User: Where the binding site of human-type dCMP deaminase meets this minibinder, one residue catches my eye: a phenylalanine just past the end of a target strand, with greasy binder side chains around it. Here are the sequences I'm starting from.
Target, dCMP deaminase: MVDPSTQVGACIVNPERKIVGIGYNGFPNGCGDDELPWARESETNSPLDTKYPYVCHAEMNAILNKNSTDVKGCMIYVALFPCNECAKLIIQSGISRVVYCSDKYNEDWKFVASRRLLDMAGVKYVQHQLQTSKVVIDFTSVM
Starting binder: GIQLIVEIDENGNIVGVGIIMPKKYRKYLRRLTKLLMRIVNKMQETGLPKKYEPGSTVTMSYEEFLRKLGMDPEKALREIKSQ

A model of the two together, with the target as the first chain:
């Protein structure tokens, strides 16, 4: 039995509260999951044997694989505060607000840079404080 | 197996999504993402589920849940597995 893995997505929501984009960490289109590593660490000490040089973050995939032609003025829900690279994408796409659950790497330079960029661009960010419920849709019987 | 997760706040807003899957199913991620988008859109159209008790988790088979949304569970499964 292989271990299950959890993929937490990014959600883009328009001002009418409709979800217009969802994205998860994943390799670019045309780059097969069997061809590239998913490991966070390499036994060979080569960064090329990890996922990090290849993976597109959930935010990028949500922004690029949206149902709408425009996400200007939308908000994005993320589990983890965006890194500096995702902050650039958020800004350039016209998203105006970020709602996050965790900022556990907030002292890391990438996330300090992220906040500086978001602040300068006038993109608001707020930590999600509301209690939530979960609906689990179970495919275990068939997959 | 595979589980799709939708997180809903006290106001009924969808604020998170997730997929739990074994590594062998990663090739289906793009199709699972498309299905989850359809599910979320249907949830917003119908207002389901109606209970939003904070901290709760409600698990439902995909057949039951998709049918409540007016979706065809067999078609959804075929679309994921095709290729």
């Amino acid at each position: 039995m292989v271990d299950p893995s959890t993929q937490v997505g990014a959600c883009i929501v328009n001002p009418e509260r409709k979800i217009v984009g969802i994205g998860y960490n994943g390799f670019p289109n045309g780059c097969g999951d069997d061809e590239l590593p998913w490991a966070r660490e390499s036994e060979t000490n080569s960064p090329l044997d990890t996922k990090y040089p290849y993976v597109c973050h959930a935010e990028m995939n949500a922004i690029l694989n949206k149902n709408s032609t425009d996400v200007k003025g939308c908000m994005i829900y993320v589990a983890l505060f965006p890194c500096n690279e995702c902050a650039k994408l958020i800004i350039q796409s016209g998203i105006s607000r970020v709602v996050y659950c965790s900022d556990k790497y907030n002292e890391d330079w990438k996330f300090v840079a992220s906040r500086r960029l978001l602040d300068m661009a006038g993109v608001k960010y707020v930590q999600h404080q509301l209690q939530t419920s979960k609906v689990v849709i179970d495919f275990t019987s068939v997959m | 197996g595979i589980q799709l997760i939708v997180e809903i706040d006290e106001n009924g807003n969808i604020v998170g999504v997730g997929i739990i899957m074994p590594k062998k199913y990663r090739k289906y991620l793009r199709r699972l993402t498309k299905l989850l988008m359809r599910i979320v859109n249907k949830m917003q159209e119908t207002g389901l589920p109606k209970k939003y008790e904070p901290g709760s988790t409600v698990t439902m088979s995909y057949e039951e849940f998709l049918r409540k949304l007016g979706m065809d569970p067999e078609k959804a499964l075929r679309e994921i597995k095709s290729q």
What holds them together?

Model: That phenylalanine is the target's Phe139. In the starting model it touches the binder's Ile2, Leu4, Leu35 and Tyr62. Just before it runs the target strand 132–138, which pairs through its backbone with two binder strands, one around Leu4 to Ile8 and the other around Val58 to Met60. On another edge, the binder's Val17, Ile19 and Met21 pair with the target's Gly9, Gln7 and Ser5. A binder helix covers the target's Ile19 to Ile22 and Tyr24. All these structures are modelled, and whether a mutation strengthens, weakens or preserves binding is likewise a computed judgement, not a measurement.

User: Start near Phe139, then. What about the variant Tyr62→Arg/Ile80→Glu?

Model: In the parent, Tyr62 lies against the target's Phe139 and Val142, and its backbone pairs with Asp138. Ile80 sits against Met143. The double variant underperforms in silico, so the parent stays. Arg62 keeps the backbone pairing and the Phe139 contact but loses Val142, while Glu80 has no lasting contact with the target. The binder's Ile2 also loses Met143. A likely reason is that charged side chains are a poor match for this largely nonpolar patch, though the pair can't be split into separate effects.

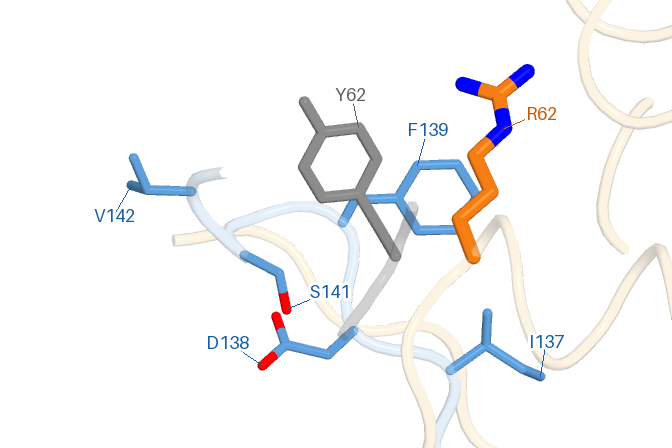
Tyr62→Arg beside the target's Asp138, Phe139 and Val142, with the old side chain in gray, the new one in orange and the target's residues in blue. Throughout, dashed lines are the polar contacts of just the one model drawn; the description keeps to bonds found in a majority of the models.

User: Moving to the first binder strand, how does Gln3→Asn/Glu7→His do?

Model: Gln3 touches the target's Val136 and Asp138. Glu7 hydrogen-bonds to Thr132 and also contacts Lys134. Predicted affinity is lower with both mutations, and the parent is kept. Asn3 still meets Val136 but no longer Asp138; His7 keeps Lys134 but loses Thr132. The shorter Asn and the loss of Glu's negative charge near a lysine may both contribute, but this variant doesn't say which matters more.

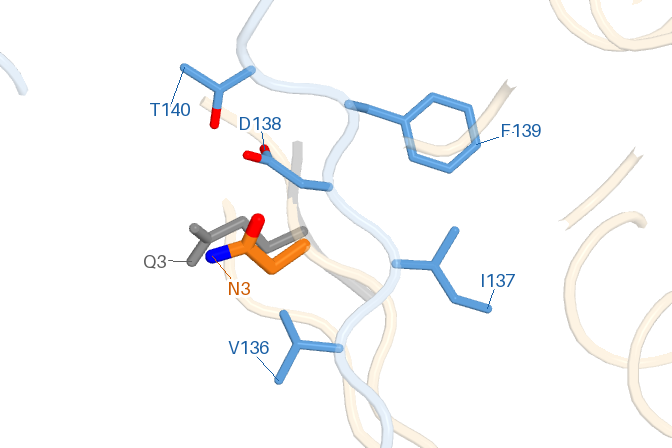
Gln3→Asn near the target's Val136 and Asp138.

User: Val15 is in a loop. What if it becomes proline, Val15→Pro?

Model: Val15 rests against the target's Tyr77 and His128. The mutation is predicted to be helpful, and Val15→Pro becomes the new parent. Oddly, Pro15 touches the same two residues. Elsewhere the binder's Asn41 gains a hydrogen bond to the backbone of the target's Ile19, while Gln44 loses one there and Val17 loses its contact with Gly9. These mixed changes don't explain the gain. Proline restricts the backbone, so a stiffer loop is a possible reason, but only an inference.

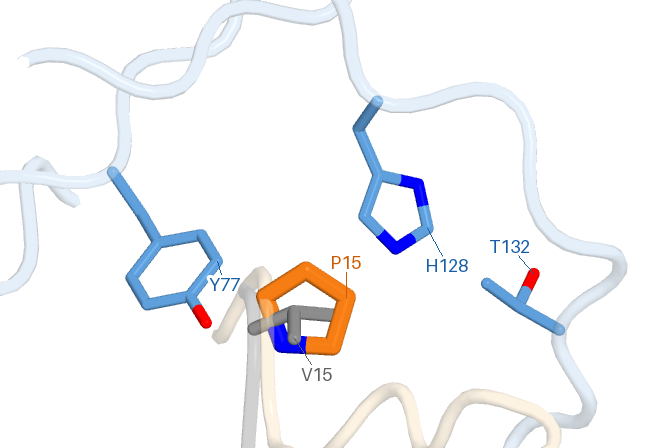
Val15→Pro beside the target's Tyr77 and His128.

User: With Pro15 in place, what does Met60→Ile do on the third binder strand?

Model: Met60 joins the target through its backbone, pairing with Val136 and Asp138. Swapping the side chain is computed to be neutral, and the parent doesn't change. Ile60 makes the same backbone pairings. That fits a position whose listed contacts come from the backbone, with one nonpolar side chain replacing another.

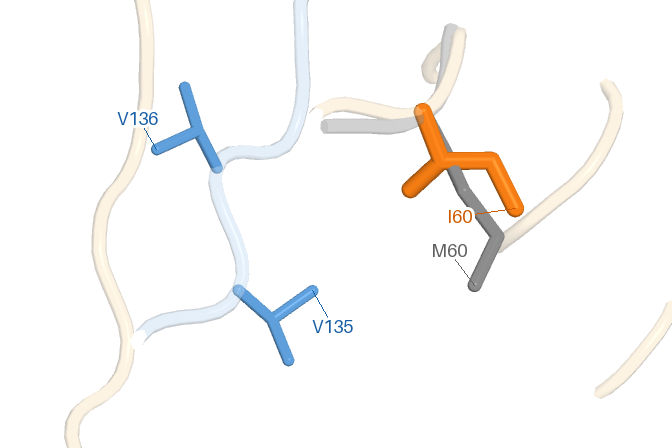
Met60→Ile on the binder strand beside the target's Val135 and Val136.

User: Could acids be used at the edges? Take Gly1→Glu/Gln44→Glu.

Model: Gly1 only grazes the target's Thr140 and Met143, whereas Gln44 hydrogen-bonds to Arg17. Together the mutations are computed to be unfavorable, so the parent stands. Yet Glu44 forms a salt bridge with Arg17, Glu1 settles against Thr140, and the binder's Lys81 gains a hydrogen bond to the backbone of Val142. Against that, Ile2 loses its backbone pairing with Met143, and Tyr25 loses contact with the same residue. The losses at Met143 may outweigh the new charge pair, but the model doesn't assign the blame to either mutation.

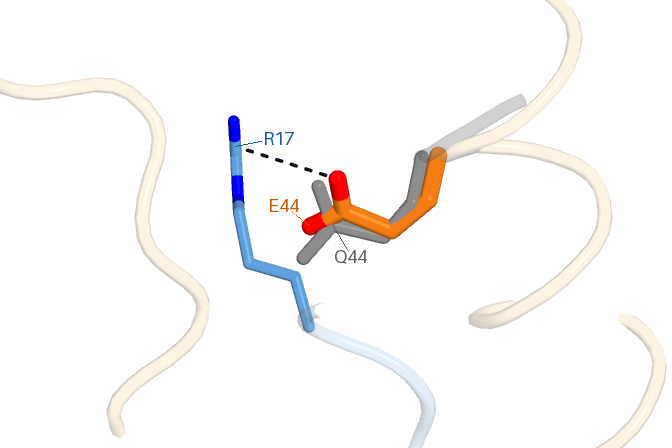
Gln44→Glu facing the target's Arg17.

User: Arg17 is also close to the loop at Gly12. How does Gly12→Ala fare?

Model: Gly12 makes only slight contact with the target's Arg17. Adding a methyl group is predicted to be harmless, with no gain, so the parent carries on. In the variant, the backbone of Ala12 hydrogen-bonds to Arg17. Evidently that extra bond doesn't shift the prediction, and the contacts don't show why.

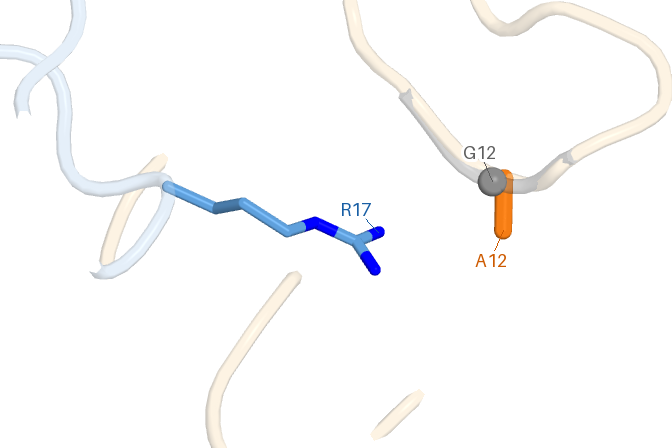
Gly12→Ala next to the target's Arg17.

User: Back to position 7, this time with a smaller step: Glu7→Asp?

Model: In the current parent, Glu7 lies against the target's Lys134. Predicted affinity is essentially unchanged, and Glu7 remains. Asp7 forms a salt bridge with Lys134, and Lys81 gains a hydrogen bond to the backbone of Val142. Both acids carry a negative charge suited to a lysine neighbor, which probably explains why the exchange is tolerated.

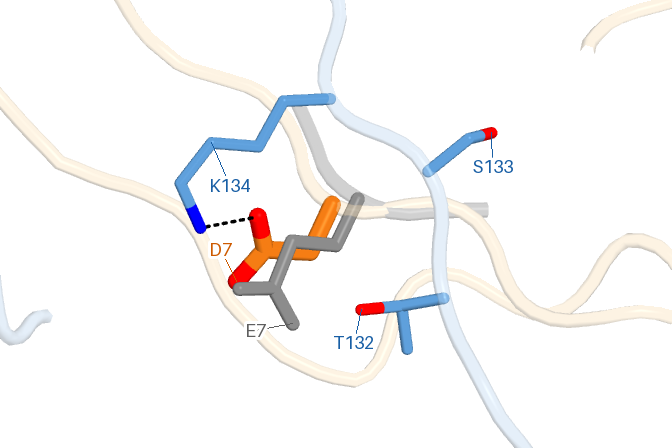
Glu7→Asp near the target's Thr132 and Lys134.

User: On the long helix, what about Val40→Thr?

Model: Val40 touches the target's Ile19. The variant performs on a par with the parent in silico, so valine stays. Thr40 keeps the Ile19 contact. The two side chains are close in size, which may be why the added hydroxyl costs nothing visible here.

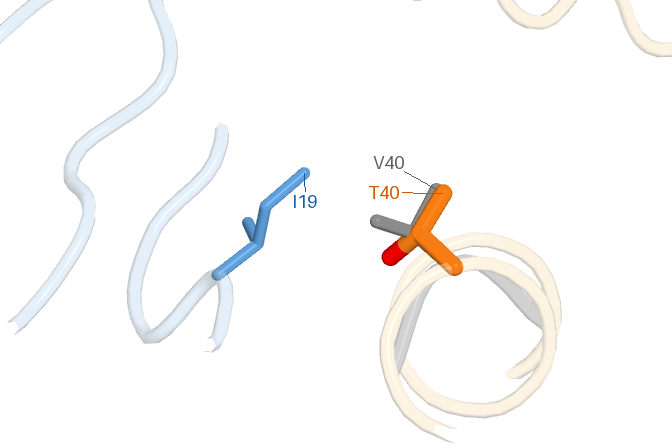
Val40→Thr against the target's Ile19.

User: And a larger side chain there, paired with one on the third strand: Val40→Met/Val58→Met?

Model: Val40 again meets Ile19, and Val58 pairs through its backbone with the target's Lys134 and Val136. The double variant is predicted to be neither better nor worse, and the parent is retained. Met40 reaches Ile22 as well as Ile19, and Met58 keeps both backbone pairings. Around them, contacts are traded: Glu7 gains Thr132 and Val17 gains Gly9 but loses Cys11, while Glu10 gives up its pairing with Gln131 and touches Leu130 instead. Gains and losses may offset each other.

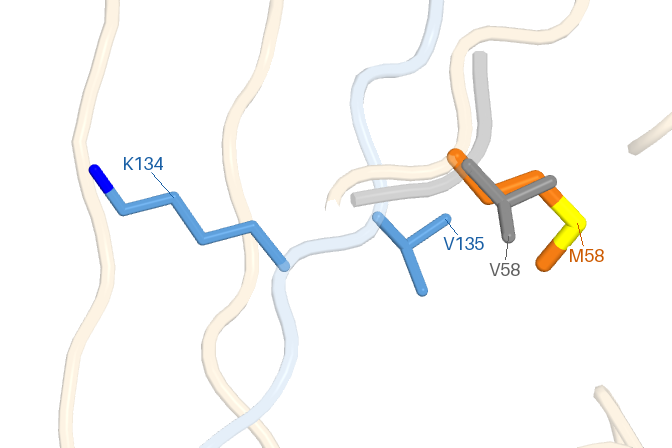
Val58→Met beside the target's Lys134 and Val135.

User: Phe65 looks like a big aromatic anchor. What if it shrinks, Phe65→Ile?

Model: Phe65 contacts the target's Val135 and Ile137. The mutation is computed to be tolerated, without benefit, so Phe65 stays in the parent. Ile65 keeps Ile137 but gives up Val135, and Lys81 gains a hydrogen bond to the backbone of Val142. A nonpolar side chain still faces a nonpolar one, which may be enough at this spot.

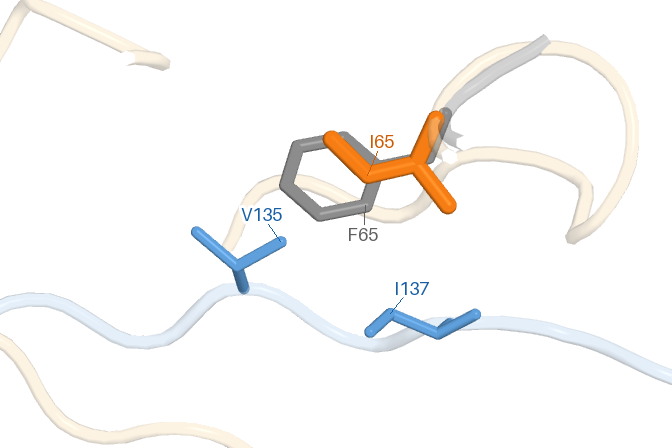
Phe65→Ile facing the target's Val135 and Ile137.

User: What about reshaping the middle of the first strand with Ile5→Met/Val6→Ile?

Model: Ile5 touches the target's Lys134, and Val6 pairs through its backbone with Val135. Predicted affinity holds steady, and the parent is unchanged. Met5 and Ile6 preserve those contacts, although the binder's Ile20 loses Thr6. Every side chain swapped here stays nonpolar, a plausible reason for the small effect.

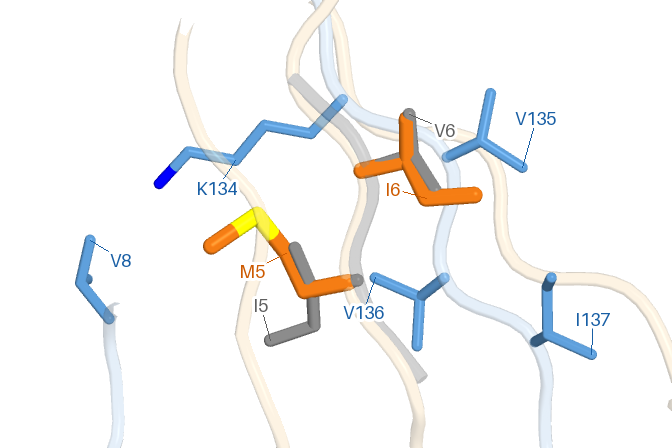
Ile5→Met/Val6→Ile along the target strand, with Lys134, Val135 and Ile137 among the residues drawn.

User: Now the helix over the target's Tyr24. How does Leu36→His/Met37→Phe do?

Model: Leu36 only brushes the target's Ile22 and Tyr24. Met37 is far more buried in contacts, meeting Ile19, Val20, Gly21, Ile22 and Asn67. The pair outperforms the parent in silico and is carried forward on top of Pro15. His36 now hydrogen-bonds to Tyr24 and sits against Ile22, while Phe37 keeps all of Met37's contacts. Val17 also gains Gly9 and Tyr24, and the backbone of Gly18 hydrogen-bonds to Tyr24. On the other side, Arg26 loses its salt bridge with Asp33, and Asn41 loses its bond to Ile19. The new polar contacts at Tyr24 are a likely contributor, but the two mutations are never separated.

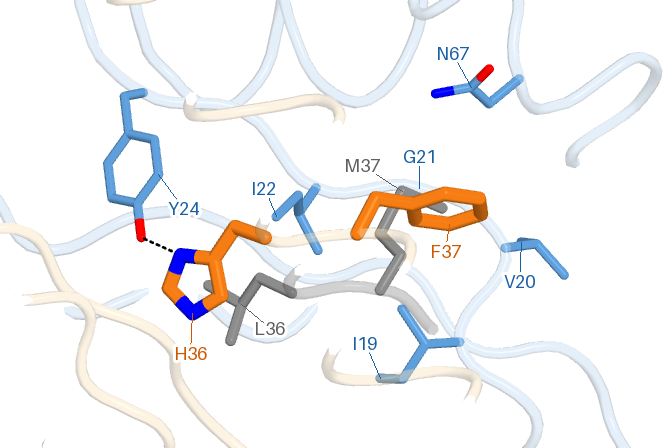
Leu36→His/Met37→Phe over the target's Ile19 to Ile22, Tyr24 and Asn67.

User: From this new parent, what does Ile20→Arg/Pro22→Leu do at the second strand?

Model: Ile20 touches the target's Thr6, and Pro22 has a marginal contact with Ser5. The variant is predicted to be harmless but no improvement, so both original residues remain. Arg20 still meets Thr6, and Leu22 shifts to a faint contact with Met1. Ile2 loses its backbone pairing with Met143, yet the prediction doesn't move; the contacts don't explain why.

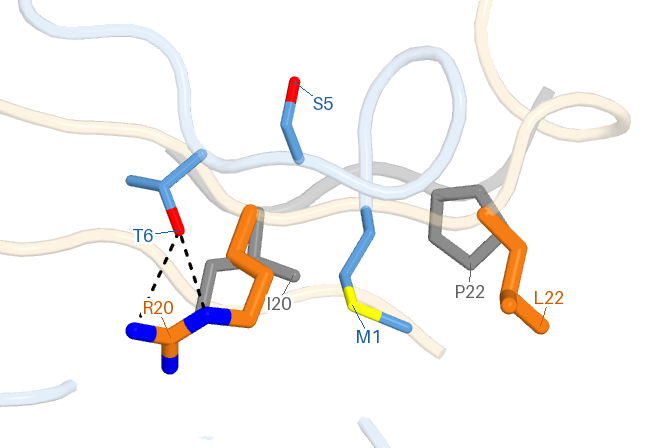
Ile20→Arg/Pro22→Leu near the target's Met1, Ser5 and Thr6.

User: One residue earlier, what about Ile19→Glu?

Model: Ile19 pairs through its backbone with the target's Gln7, and its side chain contacts Gln7 and Tyr24. This single mutation is predicted to be harmful, and isoleucine is kept. Glu19 retains all of that and even adds a hydrogen bond to Gln7. However, the binder's Leu29 loses Tyr24, and Asp9 loses its hydrogen bond to His128. Putting a charge where a nonpolar side chain met Tyr24 is the likely problem, and one extra hydrogen bond doesn't appear to repay it.

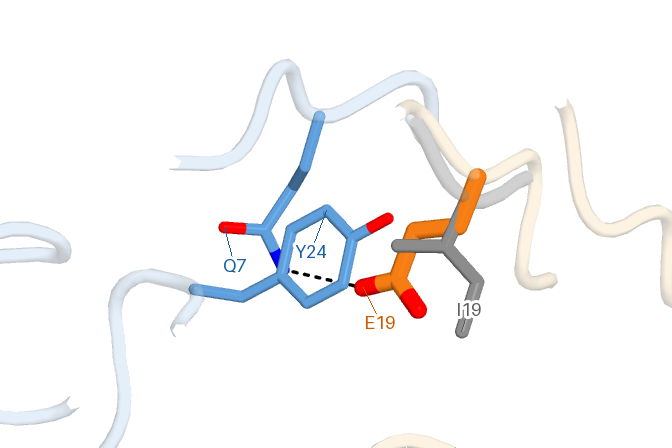
Ile19→Glu between the target's Gln7 and Tyr24.

User: Position 20 again, with a different partner: Ile20→Arg/Thr57→Glu?

Model: Ile20 touches the target's Thr6, as before, and Thr57 touches Lys134. Predicted affinity comes out level, and the parent is kept. This time Arg20 forms a salt bridge with Asp3 while keeping Thr6, and Glu57 contacts Val136 as well as Lys134. Tyr52 gains Ser133 and Thr59 gains Asp138, but Ile2 loses Phe139. New charged contacts may be balanced by what is lost elsewhere.

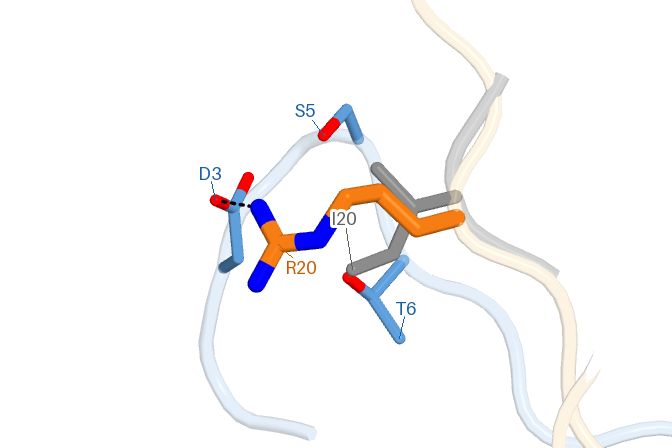
Ile20→Arg near the target's Asp3 and Thr6.

User: And an aromatic in the loop by Arg17: Asn13→Phe?

Model: Asn13 has only light contact with the target's Arg17 and Tyr77. The mutation is computed to make no real difference, so Asn13 stays. Phe13 lies more firmly against Arg17, and Glu7 gains a hydrogen bond to Thr132. Meanwhile, Asp9 loses His128 and Leu130, and Pro15 exchanges His128 for Leu130. The local gain may be cancelled by these losses nearby.

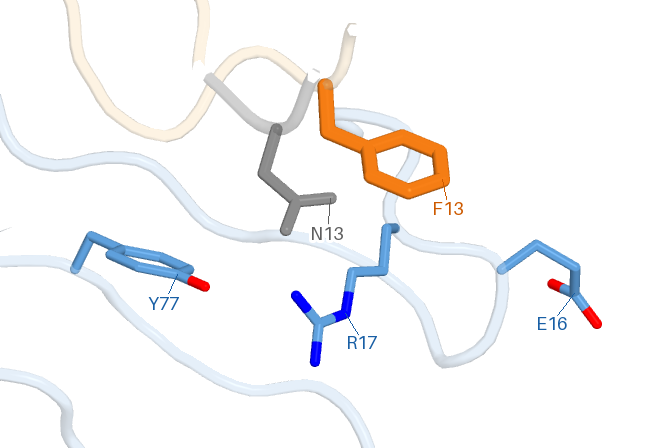
Asn13→Phe beside the target's Arg17 and Tyr77.

User: So which design stands at the end?

Model: The best predicted design is the start plus Val15→Pro, Leu36→His and Met37→Phe. It is computed to be favorable relative to the starting binder; whether it really binds is unknown.
Final binder: GIQLIVEIDENGNIPGVGIIMPKKYRKYLRRLTKLHFRIVNKMQETGLPKKYEPGSTVTMSYEEFLRKLGMDPEKALREIKSQ

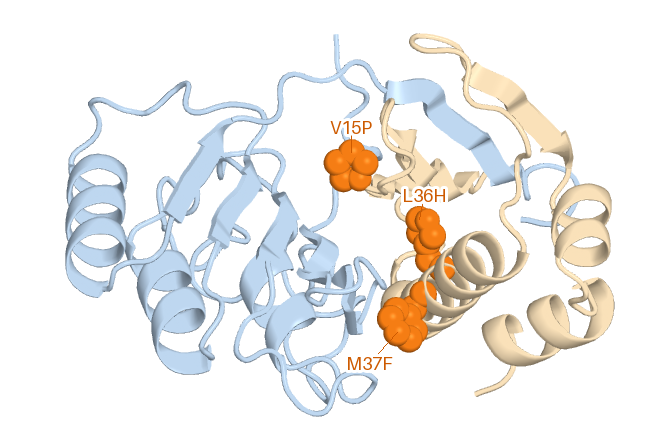
The whole final complex, with the target in pale blue, the binder in pale orange and the side chains that differ from the start shown as orange spheres.

User: What does this target seem to want from a binder?

Model: First, the predictions favor strands that pair with its exposed backbone. In the binder, Leu4, Val6, Ile8, Val58 and Met60 serve the target's 132–138 strand, while Val17, Ile19 and Met21 serve residues 5 to 9. Where side chains were exchanged at 6, 58 and 60, other nonpolar ones were tolerated and the pairing survived.

Second, keep nonpolar side chains where the target is nonpolar. Ile19 is the clearest case, since glutamate alone is predicted to hurt there. Tyr62 and Ile80, near Phe139, Val142 and Met143, point the same way, but they were changed only together. Position 65 accepts isoleucine for phenylalanine, and position 40 accepts threonine, so neither needs one exact side chain.

Third, over the target's Ile22 and Tyr24, the predictions favor histidine at 36 with phenylalanine at 37, as a pair. At position 15 they favor proline, for reasons the contacts leave open.

Finally, match charge with care. An acid at position 7 suits the target's Lys134, and aspartate does as well as glutamate; histidine there was part of a losing pair. Arginine at 20 is tolerated in both pairs that include it. But a new salt bridge is no guarantee: the variant with glutamate at 44 gains one to Arg17 and is still predicted to bind less well. Avoid buying a polar contact at the expense of the nonpolar surface or the backbone pairing around it.